# Fitting a minibinder to dihydrofolate reductase

The surface of dihydrofolate reductase covered by this binder is part helix and part loop, with a hydrophobic patch bordered by polar and positively charged side chains. The binder, a helical protein of 71 residues, lays its second helix across this surface, supported by the following loop and its third helix.

Target sequence: MSELNLIWAEDLNGWIGKDNTIPWHVSADMKHFKTKTTGHPIIMGRKTFTSLGNKPLPKRENIVLTNQNIDVEGVKVVHSLVAFKEYLKSNPDEYFVIGGATIYQQLLPMATKLTRTVINKQIVGDTKMPTIDYDRWHLVNYNNYEKDDQLICRFEEWELNV

Starting binder sequence: HKTPLEKLEELKEELKKEAENGEVSKEKQREYFIKLFMVYESGDEKDPETKKMLEVIDEIWEIIEEVKRKQ

Co-folded model of the target and the binder:
């Protein structure tokens, strides 16, 4: 059975983006994202694909959930949630949902894992994750990343309660 | 036919020029983040060219942050 793992980074206020960019530069999180998603299929919306430069990320199956057509080699376009659910049944794997906010909202009801980075910053953003009821989840792993005795970010892994 | 490193150096010089006027455009910041992300996703940290690109990435971030501190 396929699993959906939502992966994202947020600041202390829950902001995940500003002006279609990431408003911080945390190399540890950039490496963490690559490490977690490499070798796994990734699913994203059109805006996120554009934010990545309209090119697929290497070493991962790239799936864009959109009603638009995208003709880029190495990208699979799925035009509806119904088609996506059928794809998941036919192709068992652990899928990483990499955004944006609309895609997180649509796919959160199907998610069984969360991979959250909490950046130790307070910024003013324009985009947040959908509300997540963490009482329905349990933390299975976390790791604080520090540099020069300062907390930079926290990497968290959560699983849905059974 | 510019290499990814040459394109990144070019972006740095463009941002330096904008920074001399006290501002960096949102468009150049978005271009920066696309290149930043692709360096991490496509590069091998042990590869010398990737290391050079990461150095340039850090230099560009410093330019952007310096402008923001003065605002």
């Amino acid at each position: 059975m396929s699993e959906l793992n939502l992966i994202w980074a947020e600041d202390l206020n829950g902001w995940i983006g500003k002006d279609n960019t990431i408003p911080w530069h945390v190399s540890a999180d950039m490496k963490h994202f690559k490490t977690k998603t490499t070798g796994h299929p990734i699913i994203m919306g059109r805006k996120t694909f554009t934010s990545l430069g309209n090119k697929p990320l290497p070493k991962r199956e790239n799936i864009v959930l959109t009603n638009q057509n995208i003709d880029v080699e190495g990208v699979k376009v799925v035009h509806s949630l119904v088609a996506f659910k059928e794809y998941l049944k036919s192709n068992p794997d652990e899928y990483f949902v990499i955004g944006g906010a609309t895609i997180y909202q649509q796919l959160l009801p199907m998610a069984t894992k969360l991979t959250r980075t909490v950046i130790n910053k307070q910024i003013v953003g324009d985009t947040k994750m959908p509300t997540i009821d963490y009482d329905r989840w349990h933390l299975v792993n976390y790791n604080n990343y520090e540099k020069d005795d300062q907390l930079i970010c926290r990497f968290e892994e959560w699983e849905l309660n059974v | 036919h510019k290499t990814p490193l040459e394109k990144l150096e070019e972006l740095k010089e463009e941002l330096k020029k904008e920074a001399e006027n006290g501002e960096v455009s949102k468009e150049k910041q978005r271009e920066y983040f696309i290149k930043l992300f692709m360096v991490y996703e496509s590069g091998d940290e042990k590869d010398p060219e990737t290391k050079k690109m990461l150095e340039v990435i850090d230099e560009i971030w410093e330019i952007i942050e310096e402008v923001k501190r003065k605002q």

Every structure and outcome here comes from computation, with nothing measured at the bench. Each mutant is made from and compared with the reference, meaning the best design so far, which at first is the starting binder.

## 1. F37L

What happens when the binder's F37, in the second helix, becomes leucine? Computed binding stays about level, and the reference stands. The phenylalanine rests against target M30, F33, L52 and L57, whereas leucine reaches only L52 and L57. The ring's extra reach apparently adds little.

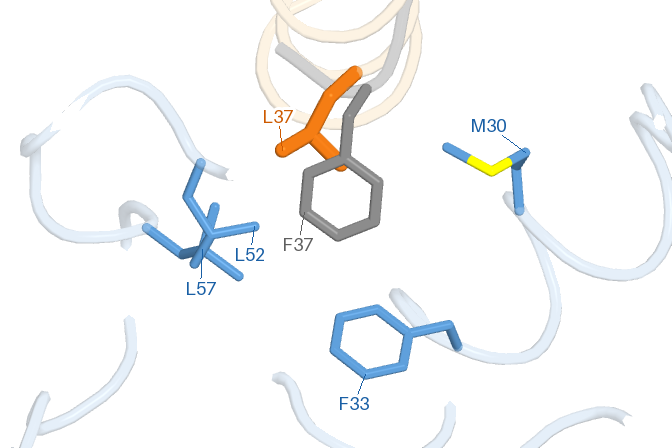
F37L, with the old side chain in gray, the new one in orange, and target M30, F33, L52 and L57 in blue. The close-ups each come from a single predicted structure, whose polar contacts are dashed; some don't hold up in repeat predictions, and the text doesn't count them.

## 2. F37V and S42T

What about valine at that position, together with S42T at the end of the helix? Computed binding goes up, and this mutant becomes the reference.

V37 keeps only target L52, while position 42 grazes target K34 and P58 as before. Elsewhere, binder D58 gains a hydrogen bond to target H25. A smaller residue at 37 may let the binder settle differently, but the two substitutions are not tested separately.

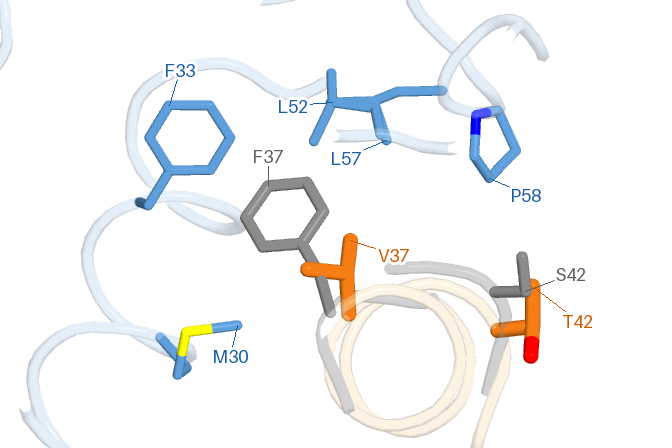
F37V and S42T beside target M30, F33, L52, L57 and P58.

## 3. K35L, T42S and E55K

How does the binder respond to K35L and T42S in the second helix, plus E55K in the third? Computed binding rises, and all three are carried forward, which returns position 42 to serine.

Positions 35 and 55 have no lasting contact with the target before or after, and 42 remains marginal. Binder G43 regains a backbone hydrogen bond to target K34 that mutant 2 had lost, but the contacts do not reveal which substitution helps.

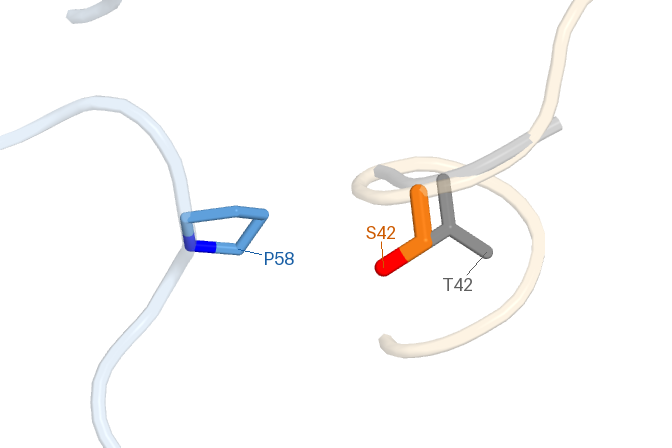
T42S near target P58.

## 4. L36Y

How does tyrosine fare in place of the binder's L36? Computed binding goes down, so leucine stays. Leucine lies against target M30. Tyrosine keeps that contact, reaches target H25 and hydrogen-bonds to target S27, but binder Y40 loses its own contact with H25. The added ring may compete with Y40, one helical turn away, so a longer list of contacts need not mean a better fit.

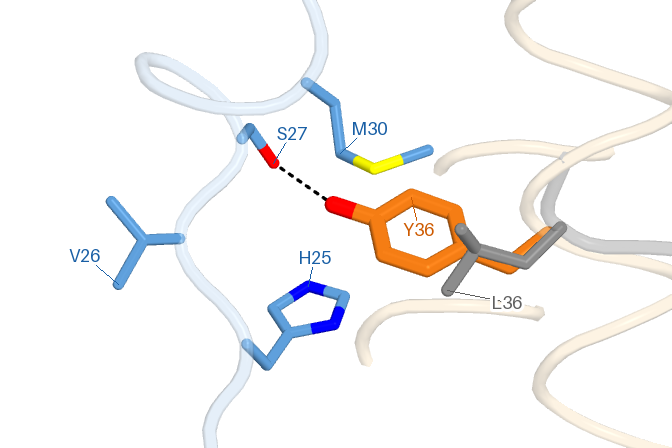
L36Y with target H25, V26, S27 and M30.

## 5. Y40E

What if the binder's Y40 becomes glutamate? Computed binding falls sharply, and the reference is kept.

From the second helix, tyrosine spreads across target H25, S27, M30 and K31. Glutamate retains M30 and the backbone hydrogen bond to target K34, and it hydrogen-bonds to S27, but the rest of the packing disappears. A narrow, charged side chain seems a poor replacement for the broad ring.

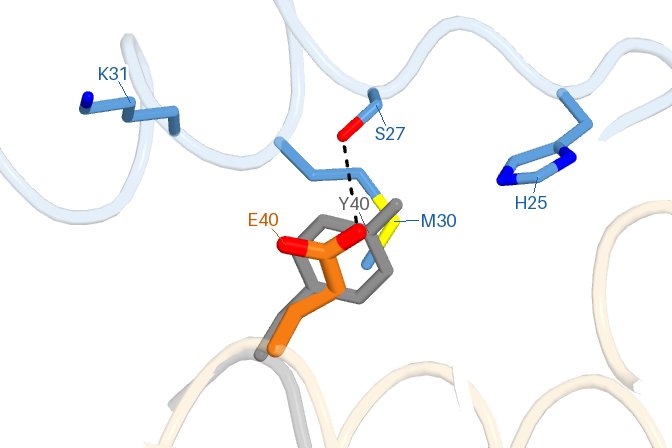
Y40E facing target H25, S27, M30 and K31.

## 6. Y32L, Y40I and D58Y

Where do Y32L, Y40I and D58Y together take the design? Computed binding goes far down, and none is retained.

Of the target side chains that Y40 covers, isoleucine holds only M30. L32 gives up a faint contact with target H25, and Y58, in the third helix, exchanges the hydrogen bond to H25 for bonding and packing with target S27. Lost coverage at 40 is a plausible cause, though it is not isolated here.

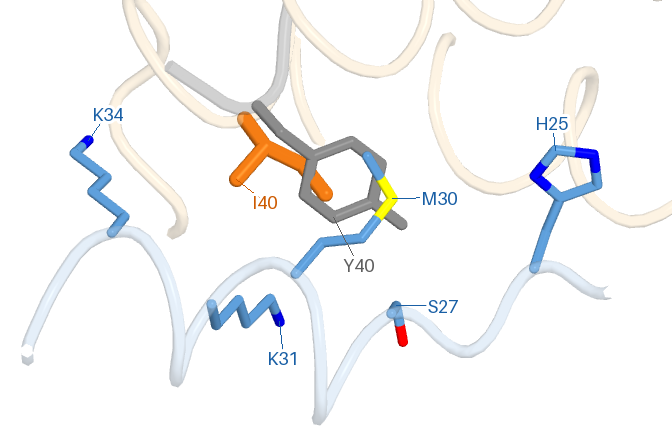
Y40I among target H25, S27, M30, K31 and K34.

## 7. Q29Y, F33I and D58Y

What if D58Y comes with Q29Y and F33I, both in the second helix? Computed binding hardly moves, leaving the reference in place.

Y29 settles against target T21 and hydrogen-bonds to the backbone of target I22. Binder I33 keeps I22 but loses target S51, while Y58 leans on target H25 and bonds to S27. Gains and losses may cancel. D58Y is tolerated in this company, which points toward the other substitutions in mutant 6.

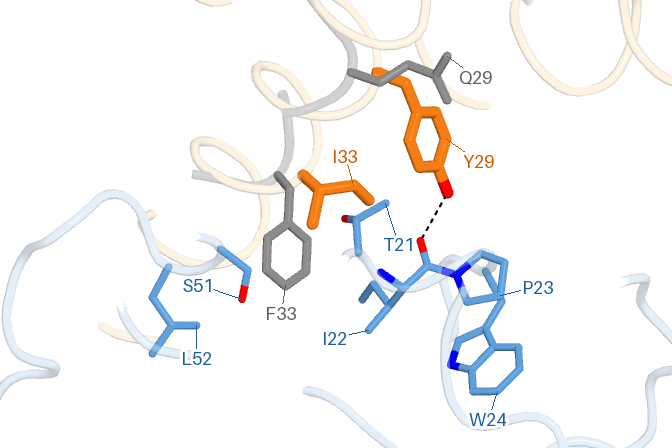
F33I and Q29Y with target T21, I22, P23, W24, S51 and L52.

## 8. V37A, E41A and G43Y

What follows from V37A and E41A in the second helix, with G43Y in the loop? The result is a large drop in computed binding, and the mutant is set aside.

Binder E41 forms a salt bridge with target R60 and lies along target F33, K34 and P58. Alanine touches target L57 and makes a backbone hydrogen bond to R60, but cannot pair with its charge. A37 scarcely reaches target L52. Y43 adds packing against target K31 and K34, yet binder Y40 loses its backbone bond to K34. Any of these changes could contribute.

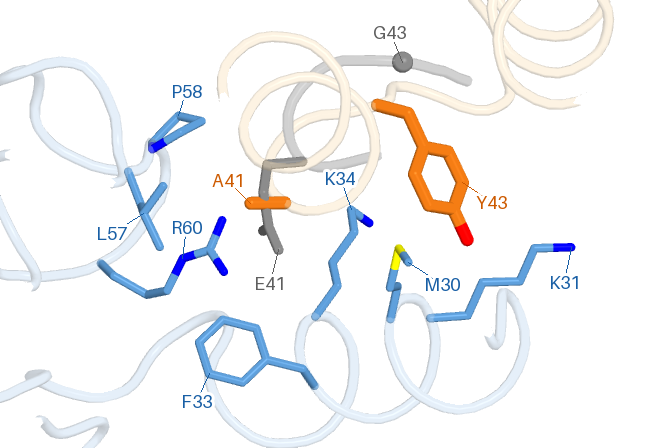
E41A and G43Y near target K31, F33, K34, L57, P58 and R60.

## 9. Q29T

Does Q29T, early in the binder's second helix, make a difference? It lowers computed binding, so glutamine remains. Both side chains only brush target T21, and the contacts do not explain the decline. Threonine branches close to the backbone and generally suits helices less well, which could play a part.

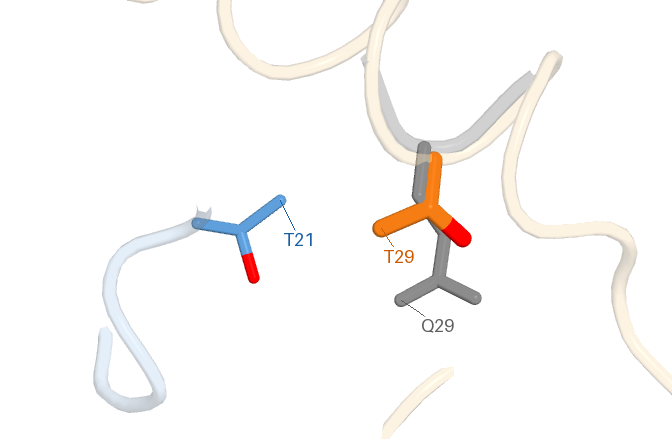
Q29T next to target T21.

## 10. E45D

What does shortening the binder's loop residue E45 to aspartate do? Computed binding is essentially unchanged, and the reference keeps E45. Aspartate no longer packs against target K31 but preserves the salt bridge to it, suggesting that the extra length is dispensable while the charges still pair.

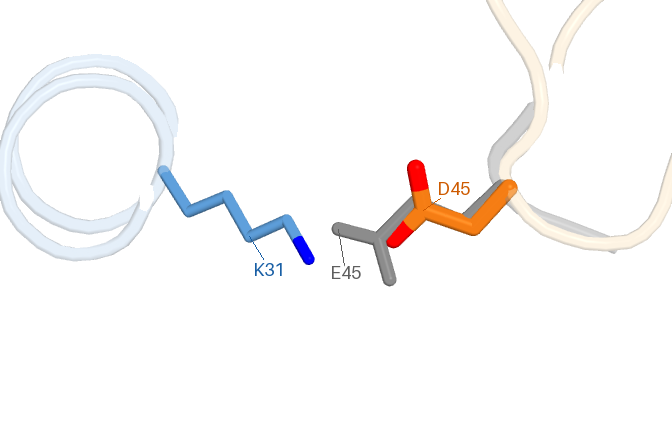
E45D opposite target K31.

## 11. Y32E and F33I

How do the neighboring binder substitutions Y32E and F33I perform as a pair? They send computed binding steeply down and are not adopted.

E32 loses the tyrosine's light touch on target H25, and I33 again keeps target I22 without S51. Binder Y40 also slips off H25. Because F33I is tolerated in mutant 7, suspicion falls on Y32E, although the other substitutions there may have masked a cost of F33I.

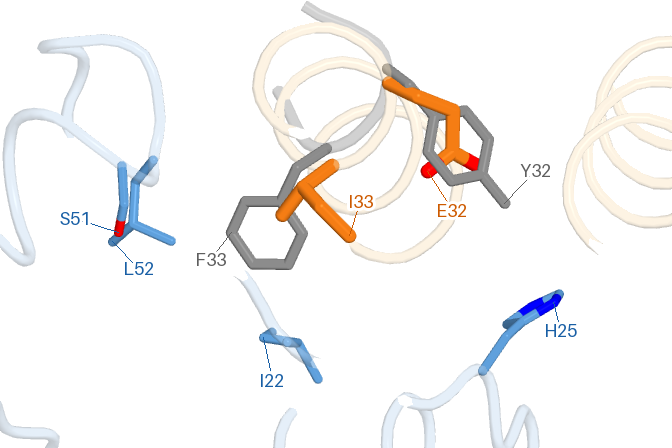
F33I and Y32E with target I22, H25, S51 and L52.

## 12. Y40V and E45Q

What comes of combining Y40V with E45Q? Computed binding drops a long way, and the reference holds. Valine keeps the backbone bond to target K34, but its side chain meets only target M30. Neutral Q45 replaces the salt bridge to target K31 with a hydrogen bond. K31 thus loses both packing and its charge partner, and either loss may matter.

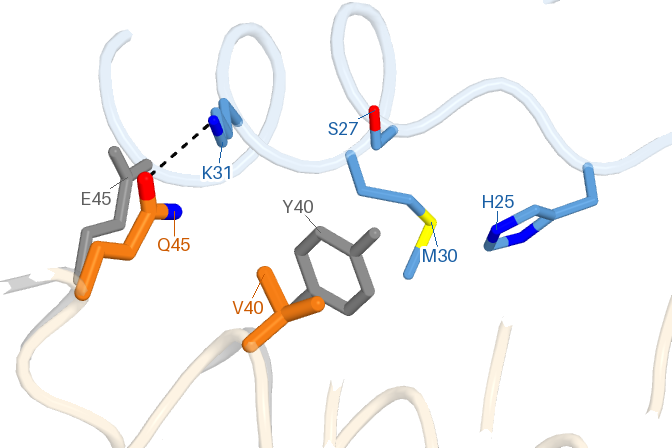
Y40V and E45Q beside target H25, S27, M30 and K31.

## 13. Y32F, Y40F and E41D

What is the effect of three conservative substitutions, Y32F, Y40F and E41D? Computed binding is much lower, so none goes forward.

F32 has no stable target contact. F40 holds target S27 and M30 but loses H25, K31 and the backbone bond to K34. D41 still pairs with target R60, yet touches L57 in place of target F33, K34 and P58. Preserving rings and charge is evidently insufficient, so the hydroxyls, the glutamate's length or both may count.

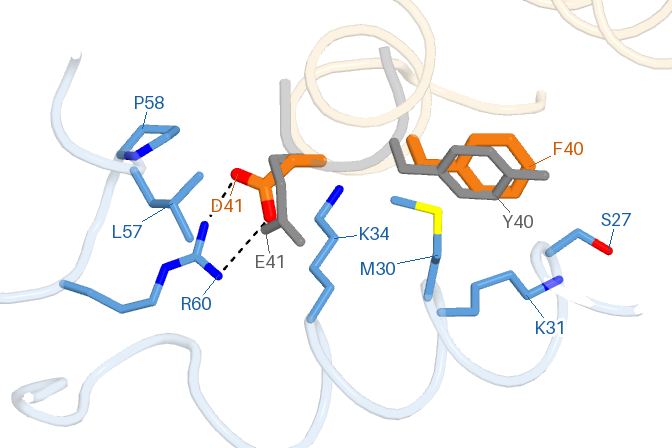
Y40F and E41D with target S27, M30, K31, K34, L57, P58 and R60.

## 14. Y40F, E41M and G43A

And if Y40F is joined by E41M and G43A? Computed binding again goes down heavily, with no change of reference.

Methionine lies against target F33, K34, L57 and P58, but forfeits the R60 salt bridge and the backbone bond to K34. F40 loses target H25, while A43 keeps its backbone bond. Binder E45 also parts from target K31. Hydrophobic contact seems unable to make up for the missing polar interactions, though no single substitution can be blamed.

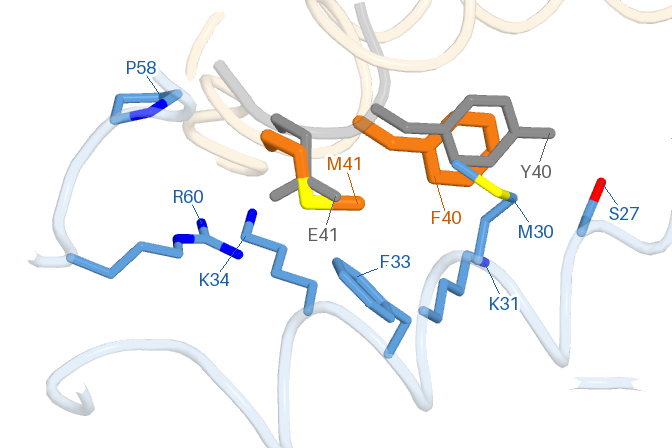
E41M and Y40F among target S27, M30, K31, F33, K34, P58 and R60.

## 15. Y40K and E41K

How does the interface take two lysines, Y40K and E41K? Computed binding plunges, and both are discarded. The prediction finds no reliable placement for this binder, so its contacts cannot be read. Repulsion is a reasonable guess, since the original residues sit against the positively charged target K31, K34 and R60.

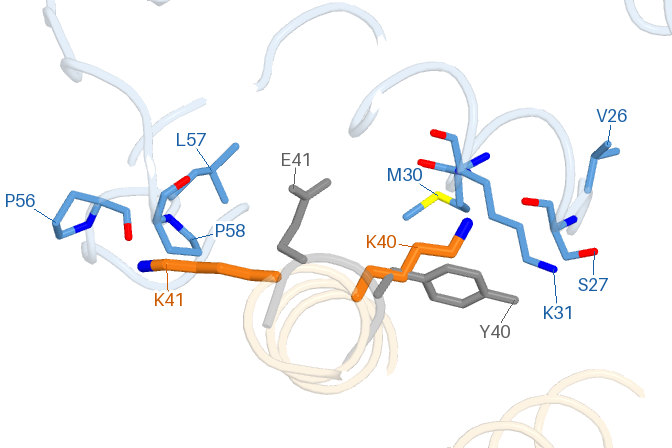
Y40K and E41K, overlaid on the reference's pose, near target S27, M30, K31, L57 and P58.

## 16. Y40H and G43R

What happens with Y40H in the helix and G43R in the loop? Computed binding declines, and the reference stays.

Histidine keeps target S27, M30 and the backbone bond to K34, but misses H25 and K31. R43 merely skims K34, without glycine's backbone bond. The decline is milder than in the other mutants that replace Y40, perhaps because a polar ring partly imitates tyrosine.

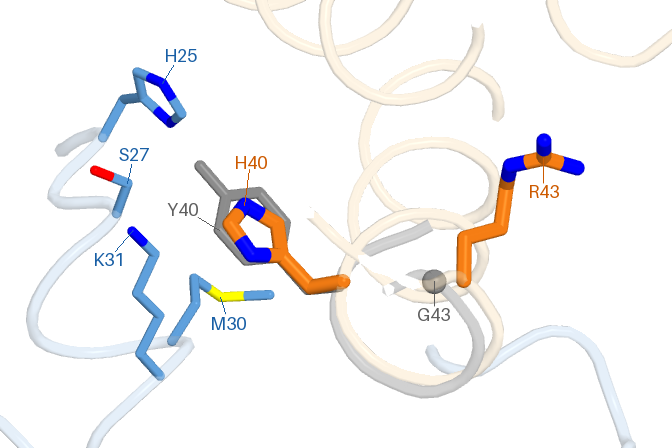
Y40H and G43R with target H25, S27, M30 and K31.

## 17. E41V

What does the binder substitution E41V do alone? Computed binding goes down, and glutamate is retained. Valine still touches target F33 and P58, but the salt bridge to R60 is gone, as are the backbone bonds from binder positions 40 and 41 to target K34. This single substitution supports the idea that glutamate anchors this end of the helix through polar interactions.

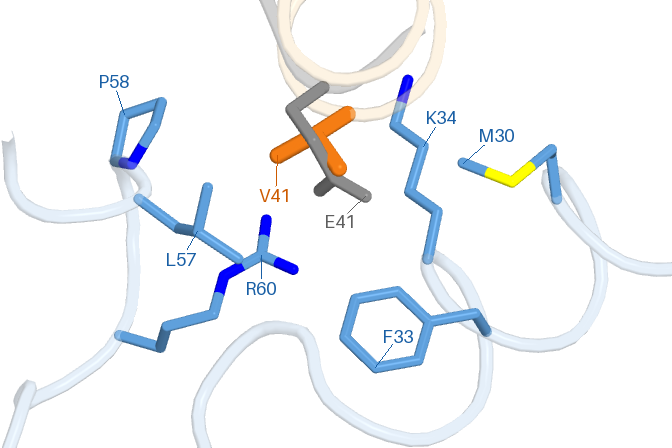
E41V beside target M30, F33, K34, L57, P58 and R60.

## 18. L36K

How does lysine fare in place of the binder's L36? Computed binding goes up, making L36K part of the new reference.

Lysine preserves the packing against target M30 and adds a hydrogen bond to target H25. Its hydrocarbon stem can stand in for leucine while its amino group reaches a polar partner. Being slender and flexible, it probably fits here more easily than the tyrosine of mutant 4.

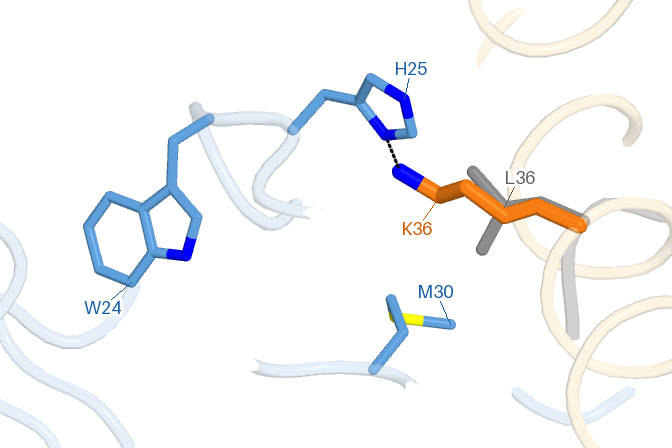
L36K with target W24, H25 and M30.

## 19. E45D, I57R and K68N

What results from E45D in the loop with I57R and K68N in the third helix? Computed binding falls far below that of the reference, which is kept.

No dependable bound arrangement emerges, so contacts cannot explain the fall. In the reference, I57 just grazes target H25 and K68 makes no persistent contact. Since E45D alone makes little difference in mutant 10, the other two are likelier causes. Arginine at 57 might, for example, disturb the packing between the binder's own helices.

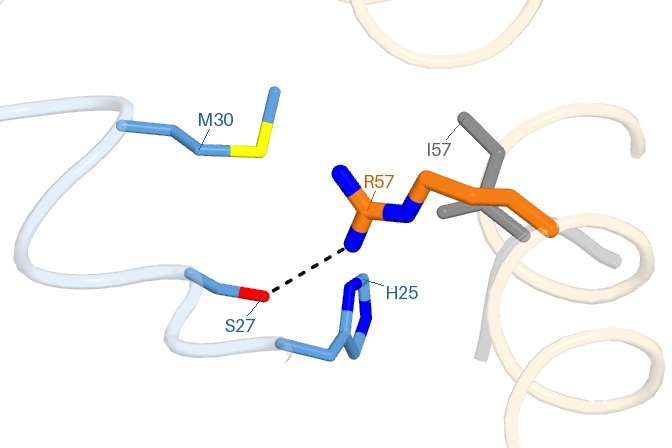
I57R near target H25, S27 and M30.

## What this target wants from a binder

The best design is mutant 18, which differs from the start by K35L, L36K, F37V and E55K. Its computed binding is far higher, and its interface is predicted with confidence.

Final binder sequence: HKTPLEKLEELKEELKKEAENGEVSKEKQREYFILKVMVYESGDEKDPETKKMLKVIDEIWEIIEEVKRKQ

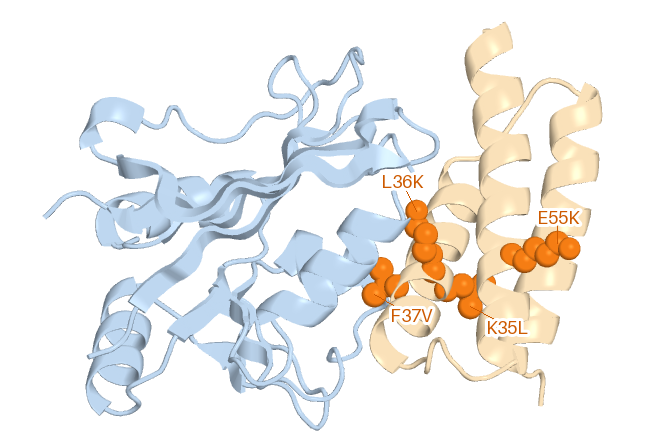
The final complex, with the target in pale blue, the binder in pale orange and the side chains that differ from the start as orange spheres.

The predictions favor an interface built around binder positions 40 and 41. Tyrosine at 40 covers target S27, M30 and K31, glutamate at 41 pairs with target R60, and both make backbone hydrogen bonds to target K34. Beside them, position 36 does best with lysine, which combines packing on target M30 with a bond to H25. In the loop, glycine at 43 is the safest choice, although it is never replaced alone, and either acidic residue at 45 can partner target K31.

On the hydrophobic patch, a modest side chain such as valine suffices at 37, while binder F33 and I34 cover target I22, S51, L52 and G53. From the third helix, D58 bonds to target H25 and W61 rests on target P23, W24 and H25. Binder I34 and W61 are never varied, so their preferences remain open.

The predictions argue against replacing Y40, removing the charge at 41, or placing tyrosine at 36 or threonine at 29. More tentatively, because they appear only in combinations, they also disfavor lysines at 40 and 41, the loss of Y32 and arginine at 57.